Client: What is the target?

Consultant: A head-closure protein, or possibly one domain of it. The site spans strands and their adjoining loops. The structures and binding changes we discuss are all computed, not measured.

Client: The target sequence is: MAVKQYPYKLKALIHSEGYFDQSTAEWTGGTSEWVDFGFCRDEGSTSKKQTEDGEFYIQTSVIYAPKSIKNIDKGTKVQVWDGDALRLEGNVVNFVKDQLHARIWL

The starting antibody Fv is: VH: QVQLVQSGAEVKKPGASVKVSCKASGYTLTDYITNWVRQATGQGLEWMGGMYPSIGLKGYAQKFQGRVTMTTNTAISTAYMELSSLRSEDTAVYYCVRNDVYDDDDYDYNRFDPWGQGTLVTVSS VL: QSVLTQPPSASGTPGQRVTISCSGSSSFISYSYVSWYQQLPGTAPKLLIYSNNKRASGVPDRFSGSKSGTSASLAIGGLQSEDEADYYCAASLIGRYLPLVFGGGTRLTVL

This is the structural model for those sequences.
Amino acid sequence: MAVKQYPYKLKALIHSEGYFDQSTAEWTGGTSEWVDFGFCRDEGSTSKKQTEDGEFYIQTSVIYAPKSIKNIDKGTKVQVWDGDALRLEGNVVNFVKDQLHARIWL
Amino acid sequence: QVQLVQSGAEVKKPGASVKVSCKASGYTLTDYITNWVRQATGQGLEWMGGMYPSIGLKGYAQKFQGRVTMTTNTAISTAYMELSSLRSEDTAVYYCVRNDVYDDDDYDYNRFDPWGQGTLVTVSS
Amino acid sequence: QSVLTQPPSASGTPGQRVTISCSGSSSFISYSYVSWYQQLPGTAPKLLIYSNNKRASGVPDRFSGSKSGTSASLAIGGLQSEDEADYYCAASLIGRYLPLVFGGGTRLTVL
Repeated sequence: MAVKQYPYKLKALIHSEGYFDQSTAEWTGGTSEWVDFGFCRDEGSTSKKQTEDGEFYIQTSVIYAPKSIKNIDKGTKVQVWDGDALRLEGNVVNFVKDQLHARIWL
Repeated sequence: QVQLVQSGAEVKKPGASVKVSCKASGYTLTDYITNWVRQATGQGLEWMGGMYPSIGLKGYAQKFQGRVTMTTNTAISTAYMELSSLRSEDTAVYYCVRNDVYDDDDYDYNRFDPWGQGTLVTVSS
Repeated sequence: QSVLTQPPSASGTPGQRVTISCSGSSSFISYSYVSWYQQLPGTAPKLLIYSNNKRASGVPDRFSGSKSGTSASLAIGGLQSEDEADYYCAASLIGRYLPLVFGGGTRLTVL
């Protein structure tokens, strides 16, 4: 069987129907719904960081998707699913499209 | 080739509603954000709201809370903005404008063109 | 009113360089891309500059944009009489689809 490049499902919690106050730059109101953003593959890594206070472990997650994927705003909560099994949940820190694919850091 | 063509001028009485249309050609409407911006005579540009149909996203300026609705009819490539409970201060030119959300380069993300030609809505008694 | 502030007017003579400012709260502009629009009387706004400093297609290179800290600037070099227009800055938050926030506009007069 061939290994799928994007075997998992990406969902994003989209907040919609809100109101923006241009004098304060703040949003109010609205509702949130999970929206299907297509297929993806998540990769996790753990990196060790040494400081004067000792060792810390920083875990990072990167989600890869086809570059045709719709952009996802910073701070958006996303989920990666393998069938009915939740693999990953987090808030988008950065979203970048390059010539090969989209990358989403959590 | 890429353009937005808006419906014609309208005259309304206070308390009525207006629905302005914005027909897109040369691109797929649902792949982009459509924004609505108005300008009263002698005044500045004022964002009213926007929508991104592909992900079901809508957002509105709080100033128009309870009075504004933005919709699309994808079969005819047309976006709509409806403003209800009109007041004389709603007399303005109303524009639609596309925001490019496809990004081969992060720097193109903040690109708002084309603009529709504008629709004058006059509210008078 | 807006979190973005522009001077209400600016002026210059042909051939000179004019700069129009756009300032806001320290956190808002720092997290935004800034764009600039020219509006001639009776017409729709025209995109000049996007992503802080990129010129739109067909815009002469005497128009330039920059952003630093809490302010952005549009510079117009080699000022010409046809540059007399209203100029608007606008900001959109990096990584967000909405909103688009406009400054109050600057009326440029060419003397």

Consultant: Numbering runs sequentially along each chain, rather than by an antibody scheme. Residues marked heavy or light are the binder's.

Client: Should I expect heavy p.Asp31Glu, p.Gly56Ala and p.Leu57Asp to leave binding intact, or change it?

Consultant: Change it, much for the worse, the prediction says. In the parent, heavy Asp31 forms a salt bridge with target Lys70, Gly56 hydrogen-bonds through its backbone to target Ser16, and Leu57 rests against target Ile14 and Ser16. A charge beside Ile14 may be costly, but the mutant has no reliable pose and no change is isolated.

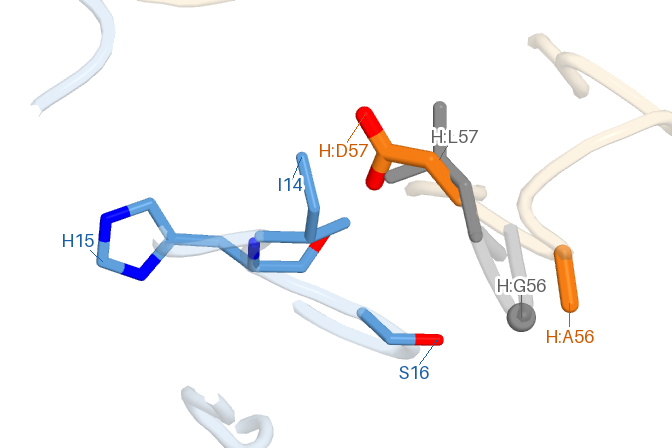
Heavy p.Leu57Asp and p.Gly56Ala near target Ile14, His15 and Ser16, with old side chains gray, new ones orange and the target blue. In every panel, a dashed line is a polar contact in that particular model; some don't hold up in repeat predictions, and the text doesn't count them.

Client: Claim: the mutant with heavy p.Ser54Ile and p.Tyr109Phe plus light p.Ile94Arg and p.Pro99Ala binds about as well as the parent. True or false?

Consultant: False; predicted binding is far worse, with no settled placement. Heavy Ser54 and light Ile94 only graze the target, while heavy Tyr109 lies against target Asn71. Light Pro99 meets target Phe20 and Trp27, so alanine might underfill that aromatic patch.

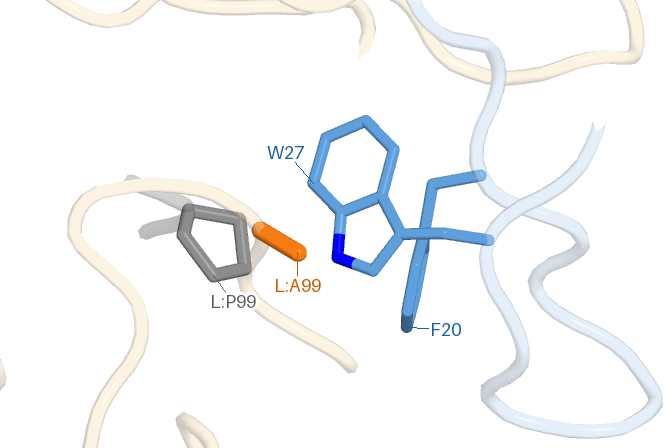
Light p.Pro99Ala beside target Phe20 and Trp27.

Client: True or false: with heavy p.Ile55Thr and p.Tyr109Pro plus light p.Gly95Asn and p.Pro99Val, the binder no longer binds as well.

Consultant: True, it is predicted to bind far less well, and its pose is uncertain. Besides the Tyr109 and Pro99 contacts, this puts at risk heavy Ile55's packing against target Phe37 and Lys70, and light Gly95's backbone hydrogen bond with target Lys74. Any of them could matter.

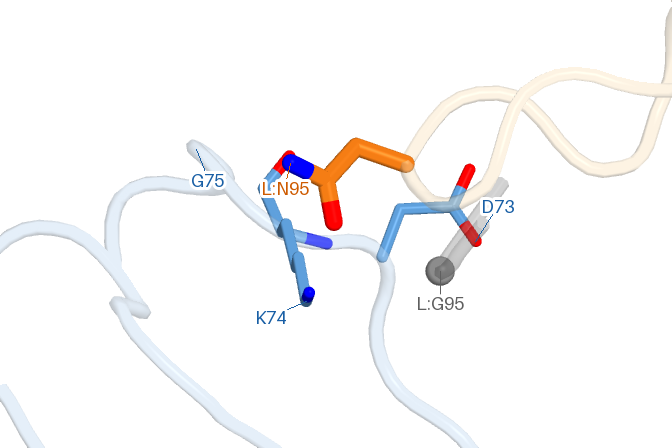
Light p.Gly95Asn, overlaid on the parent's pose, near target Asp73, Lys74 and Gly75.

Client: I'd welcome your opinion on whether light p.Tyr97Leu pushes affinity up or down.

Consultant: Up, by prediction, so this becomes the parent. Leucine gives up tyrosine's hydrogen bond to the target Asn71 backbone, but keeps the packing against Asn71 and Asp73 and the backbone bond to Asp73. Heavy Tyr52 now bonds to the Asn71 backbone, and heavy Tyr107 reaches Asp73. The smaller side chain perhaps lets the heavy loops settle closer.

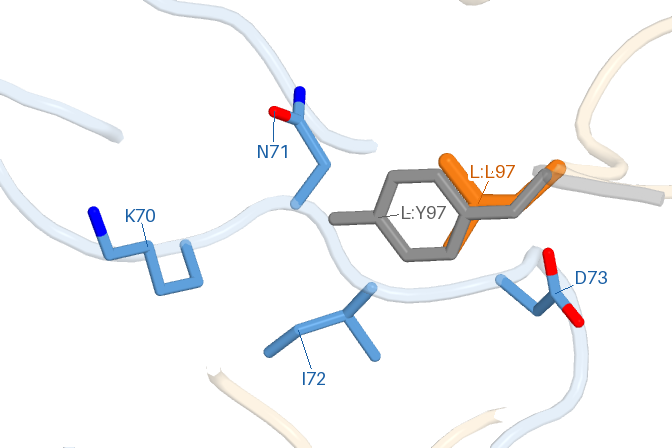
Light p.Tyr97Leu alongside target Lys70, Asn71, Ile72 and Asp73.

Client: Should I expect heavy p.Tyr109Gln to change binding?

Consultant: No, predicted binding stays about the same, and the parent stands. Tyrosine packs and hydrogen-bonds with target Asn71, whereas glutamine makes no lasting contact. Heavy Tyr107 also loses contacts with target Asp73 and Lys74. These interactions seem dispensable here.

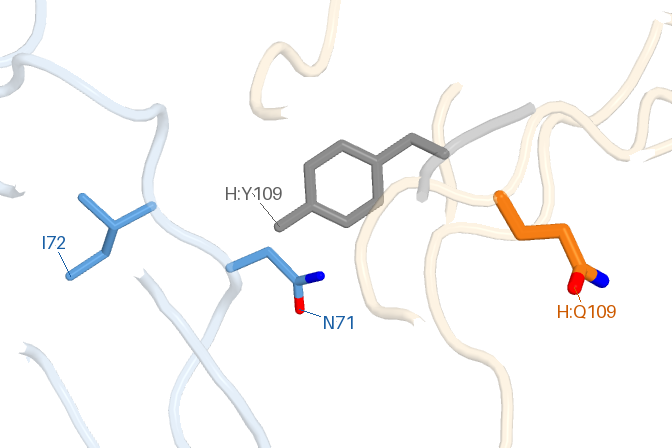
Heavy p.Tyr109Gln near target Asn71 and Ile72.

Client: Claim: light p.Gly95Ala and the parent bind about equally. True or false?

Consultant: False; the mutant is computed to bind far worse. The backbone bond with target Lys74 disappears, and alanine only brushes Asp73 and Lys74. Light Val3 and Arg96 gain packing on target Thr24 and Trp27, but heavy Tyr52 loses its packing on target Lys70 and Asn71, as does heavy Leu57 on Ile14. Glycine probably permits a close approach or backbone shape that even a methyl group disrupts.

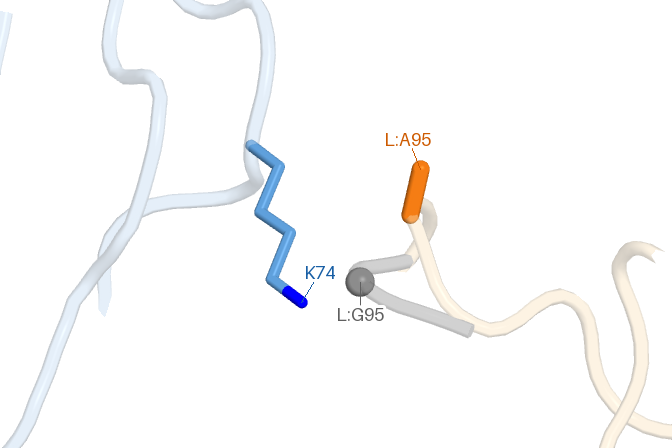
Light p.Gly95Ala next to target Lys74.

Client: True or false: heavy p.Tyr52Phe with light p.Gly95Val and p.Arg96Thr weakens binding.

Consultant: True, greatly so in the prediction, which offers no dependable pose. Phenylalanine lacks heavy Tyr52's hydroxyl for bonding to target Asn71, and threonine cannot reproduce light Arg96's salt bridge with target Asp73. Given the alanine result, losing Gly95 might be enough on its own.

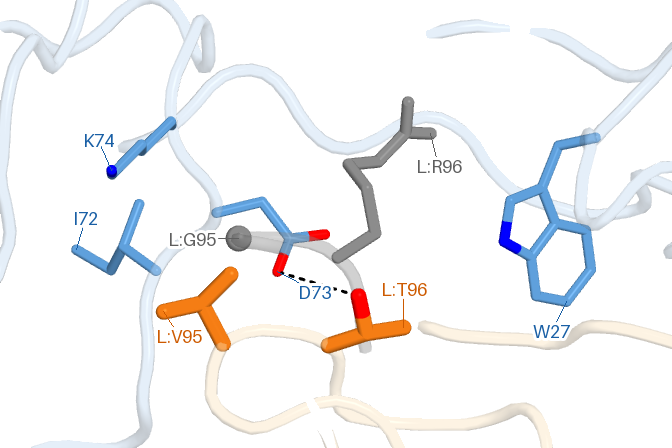
Light p.Arg96Thr and p.Gly95Val with target Trp27, Ile72, Asp73 and Lys74.

Client: What is your opinion of heavy p.Ile55Val, p.Leu57Pro, p.Tyr107Arg and p.Tyr109Phe: affinity up or down?

Consultant: Predicted affinity goes far down, with no clear docking. Ile55 and Leu57 supply hydrophobic contact with target Phe37 and Ile14, which valine and proline may not match. The parent's Tyr107 bonds to the backbone of target Ile72 and Lys74 and lies along Asp73, Lys74, Asn94 and Phe95. Tyr109 looks replaceable, so I suspect the other changes.

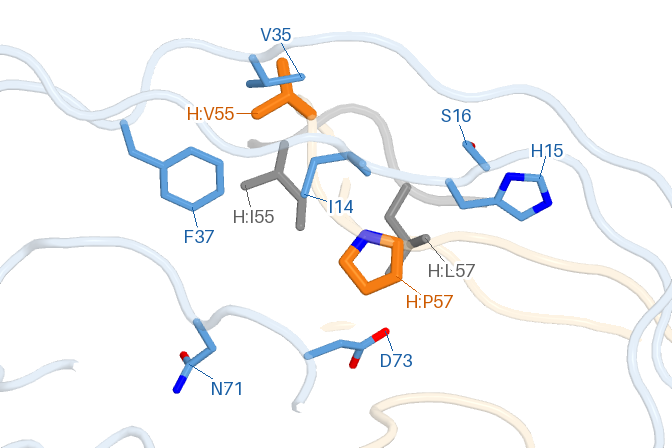
Heavy p.Ile55Val and p.Leu57Pro, overlaid on the parent's pose, near target Ile14, Ser16, Val35 and Phe37.

Client: Should I expect heavy p.Tyr102Asp and p.Asp103Ser with light p.Phe28Tyr to leave binding intact?

Consultant: Expect a predicted change for the better; all three carry forward. Heavy Tyr102 only skims target Lys97, and neither new heavy residue holds a steady contact. Light Tyr28 sits against target Ala25 just as phenylalanine does. The contacts don't explain the gain.

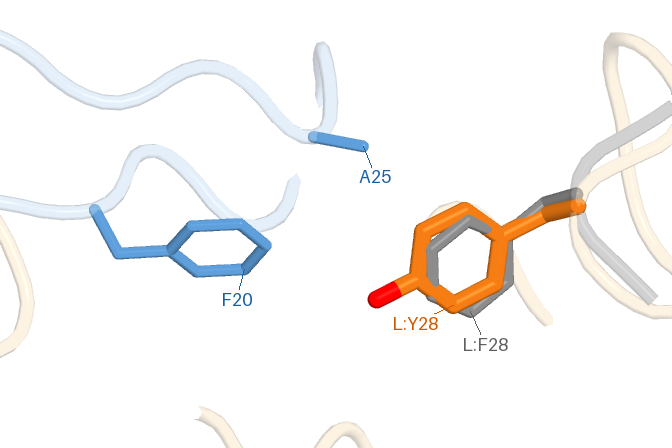
Light p.Phe28Tyr beside target Phe20 and Ala25.

Client: Claim: heavy p.Val101Pro binds about as well as the parent. True or false?

Consultant: False; it is predicted to bind worse. Its backbone bond to target Asn71 survives, but heavy Tyr52 loses its bond to the Asn71 backbone, heavy Tyr109 its packing there, and light Gly95 its bond with target Lys74. Proline's rigid ring may reshape CDR-H3 and displace its neighbors.

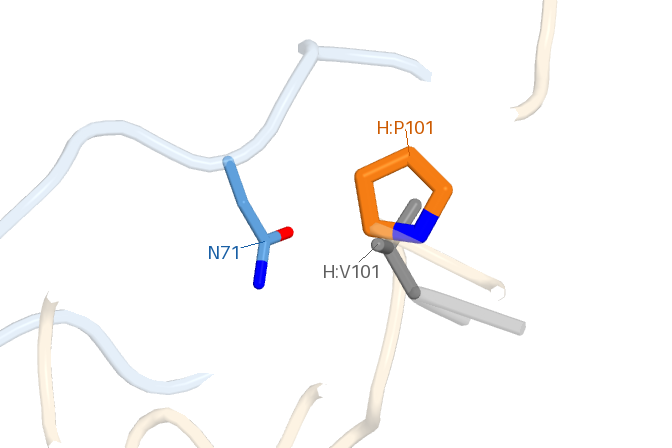
Heavy p.Val101Pro near target Asn71.

Client: True or false: with light p.Tyr28Ile, p.Gly95Tyr, p.Arg96His and p.Leu98Tyr, binding falls below the parent's.

Consultant: True, far below in the prediction, and no pose is convincing. In the parent, these residues meet target Ala25, Lys74, Asp73 and Trp27, respectively. A large ring replacing Gly95 is a likely culprit, though the others may contribute.

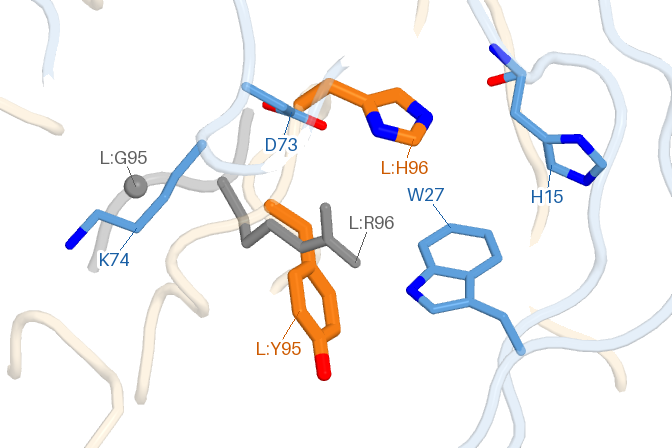
Light p.Arg96His and p.Gly95Tyr, overlaid on the parent's pose, near target His15, Trp27, Asp73 and Lys74.

Client: Your opinion on heavy p.Asn99Gln with light p.Arg96Gln, p.Leu97Ser and p.Leu100Trp: up or down?

Consultant: Up, as modelled, making this the parent. Light Gln96 gives up arginine's salt bridge and packing with target Asp73 but still bonds to the Lys74 backbone. Light Ser97 trades leucine's packing for an added hydrogen bond to Asp73; a small hydroxyl suits a carboxylate. Light Trp100 just grazes target Gln22, heavy position 99 still has no steady contact, and heavy Tyr52 loses its bond to the target Asn71 backbone. Serine may help, but the credit belongs to the set.

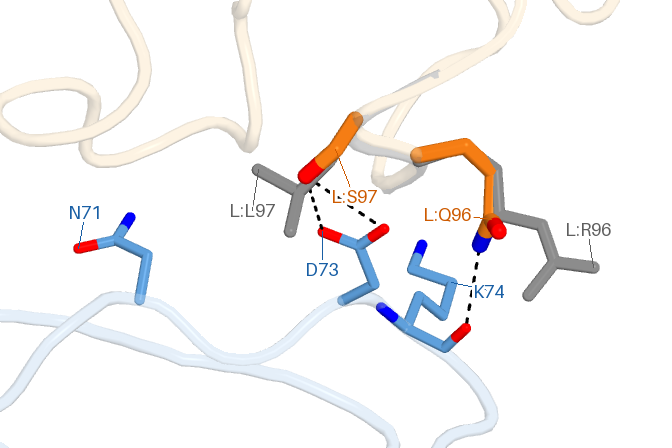
Light p.Leu97Ser and p.Arg96Gln with target Asn71, Asp73 and Lys74.

Client: Should I expect heavy p.Ile55Leu with light p.Pro99Trp and p.Val101Tyr to change binding?

Consultant: Yes, predicted binding is much worse, without a trustworthy pose. Light Pro99 and Val101 both fit against target Phe20, where two large rings may crowd the interface. Leucine could also alter heavy Ile55's fit against target Phe37.

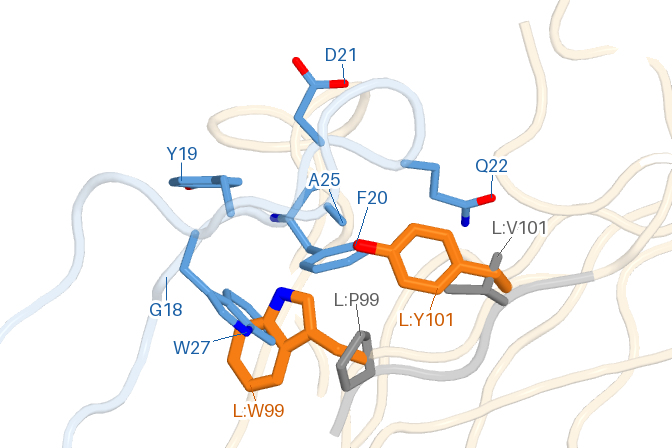
Light p.Pro99Trp and p.Val101Tyr, overlaid on the parent's pose, near target Phe20, Gln22, Ala25 and Trp27.

Client: Claim: heavy p.Gly56Asp, p.Asp102Gly and p.Tyr107Phe with light p.Leu98Val match the parent. True or false?

Consultant: False; computed binding is far worse and the placement unresolved. Heavy Asp102 hardly contacts target Asn71, but the mutant also removes heavy Tyr107's hydroxyl, shortens light Leu98 against target Trp27, and adds a charge where heavy Gly56 bonds to target Ser16. Their effects cannot be separated.

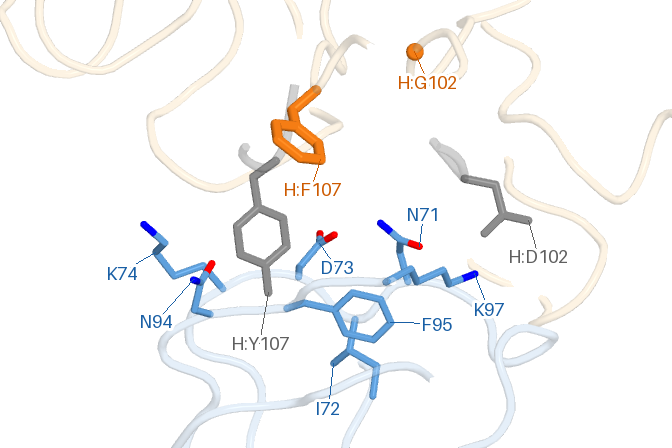
Heavy p.Tyr107Phe and p.Asp102Gly, overlaid on the parent's pose, near target Asn71, Ile72, Lys74, Asn94 and Phe95.

Client: Which design is best overall?

Consultant: The one carrying heavy p.Asn99Gln, p.Tyr102Asp and p.Asp103Ser with light p.Phe28Tyr, p.Arg96Gln, p.Tyr97Ser and p.Leu100Trp. It is predicted to bind far better than the start, with a confidently modelled interface.

Its sequence is: VH: QVQLVQSGAEVKKPGASVKVSCKASGYTLTDYITNWVRQATGQGLEWMGGMYPSIGLKGYAQKFQGRVTMTTNTAISTAYMELSSLRSEDTAVYYCVRQDVDSDDDYDYNRFDPWGQGTLVTVSS VL: QSVLTQPPSASGTPGQRVTISCSGSSSYISYSYVSWYQQLPGTAPKLLIYSNNKRASGVPDRFSGSKSGTSASLAIGGLQSEDEADYYCAASLIGQSLPWVFGGGTRLTVL

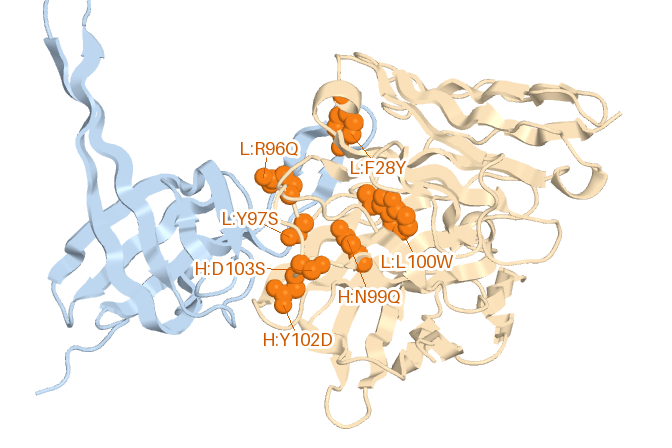
The whole final complex, target pale blue and binder pale orange, with side chains that differ from the start as orange spheres.

Client: So what does this target want from a binder?

Consultant: Along target Asn71 to Lys74, the predictions favor backbone hydrogen bonds, with glycine at light 95, valine over proline at heavy 101, and something smaller than tyrosine at light 97. Neutral light Gln96 and Ser97 serve well together, so a salt bridge to Asp73 appears optional. Heavy Tyr107 lines this loop too, while heavy 109 tolerates glutamine.

The favored designs keep compact hydrophobic residues on the target's nonpolar patches: light Leu98, Pro99 and Val101 against Trp27 and Phe20, and heavy Ile55 and Leu57 against Phe37 and Ile14. Changes there fare badly, though only ever in combination. Heavy Gly56, Lys58, Tyr60 and Gln62 make backbone bonds along target Ser16 to Phe20, and heavy Asp31 and Lys58 pair with target Lys70 and Glu17.

The predictions argue for caution with bulk or charge on those nonpolar patches and, most clearly, against adding a side chain at light 95.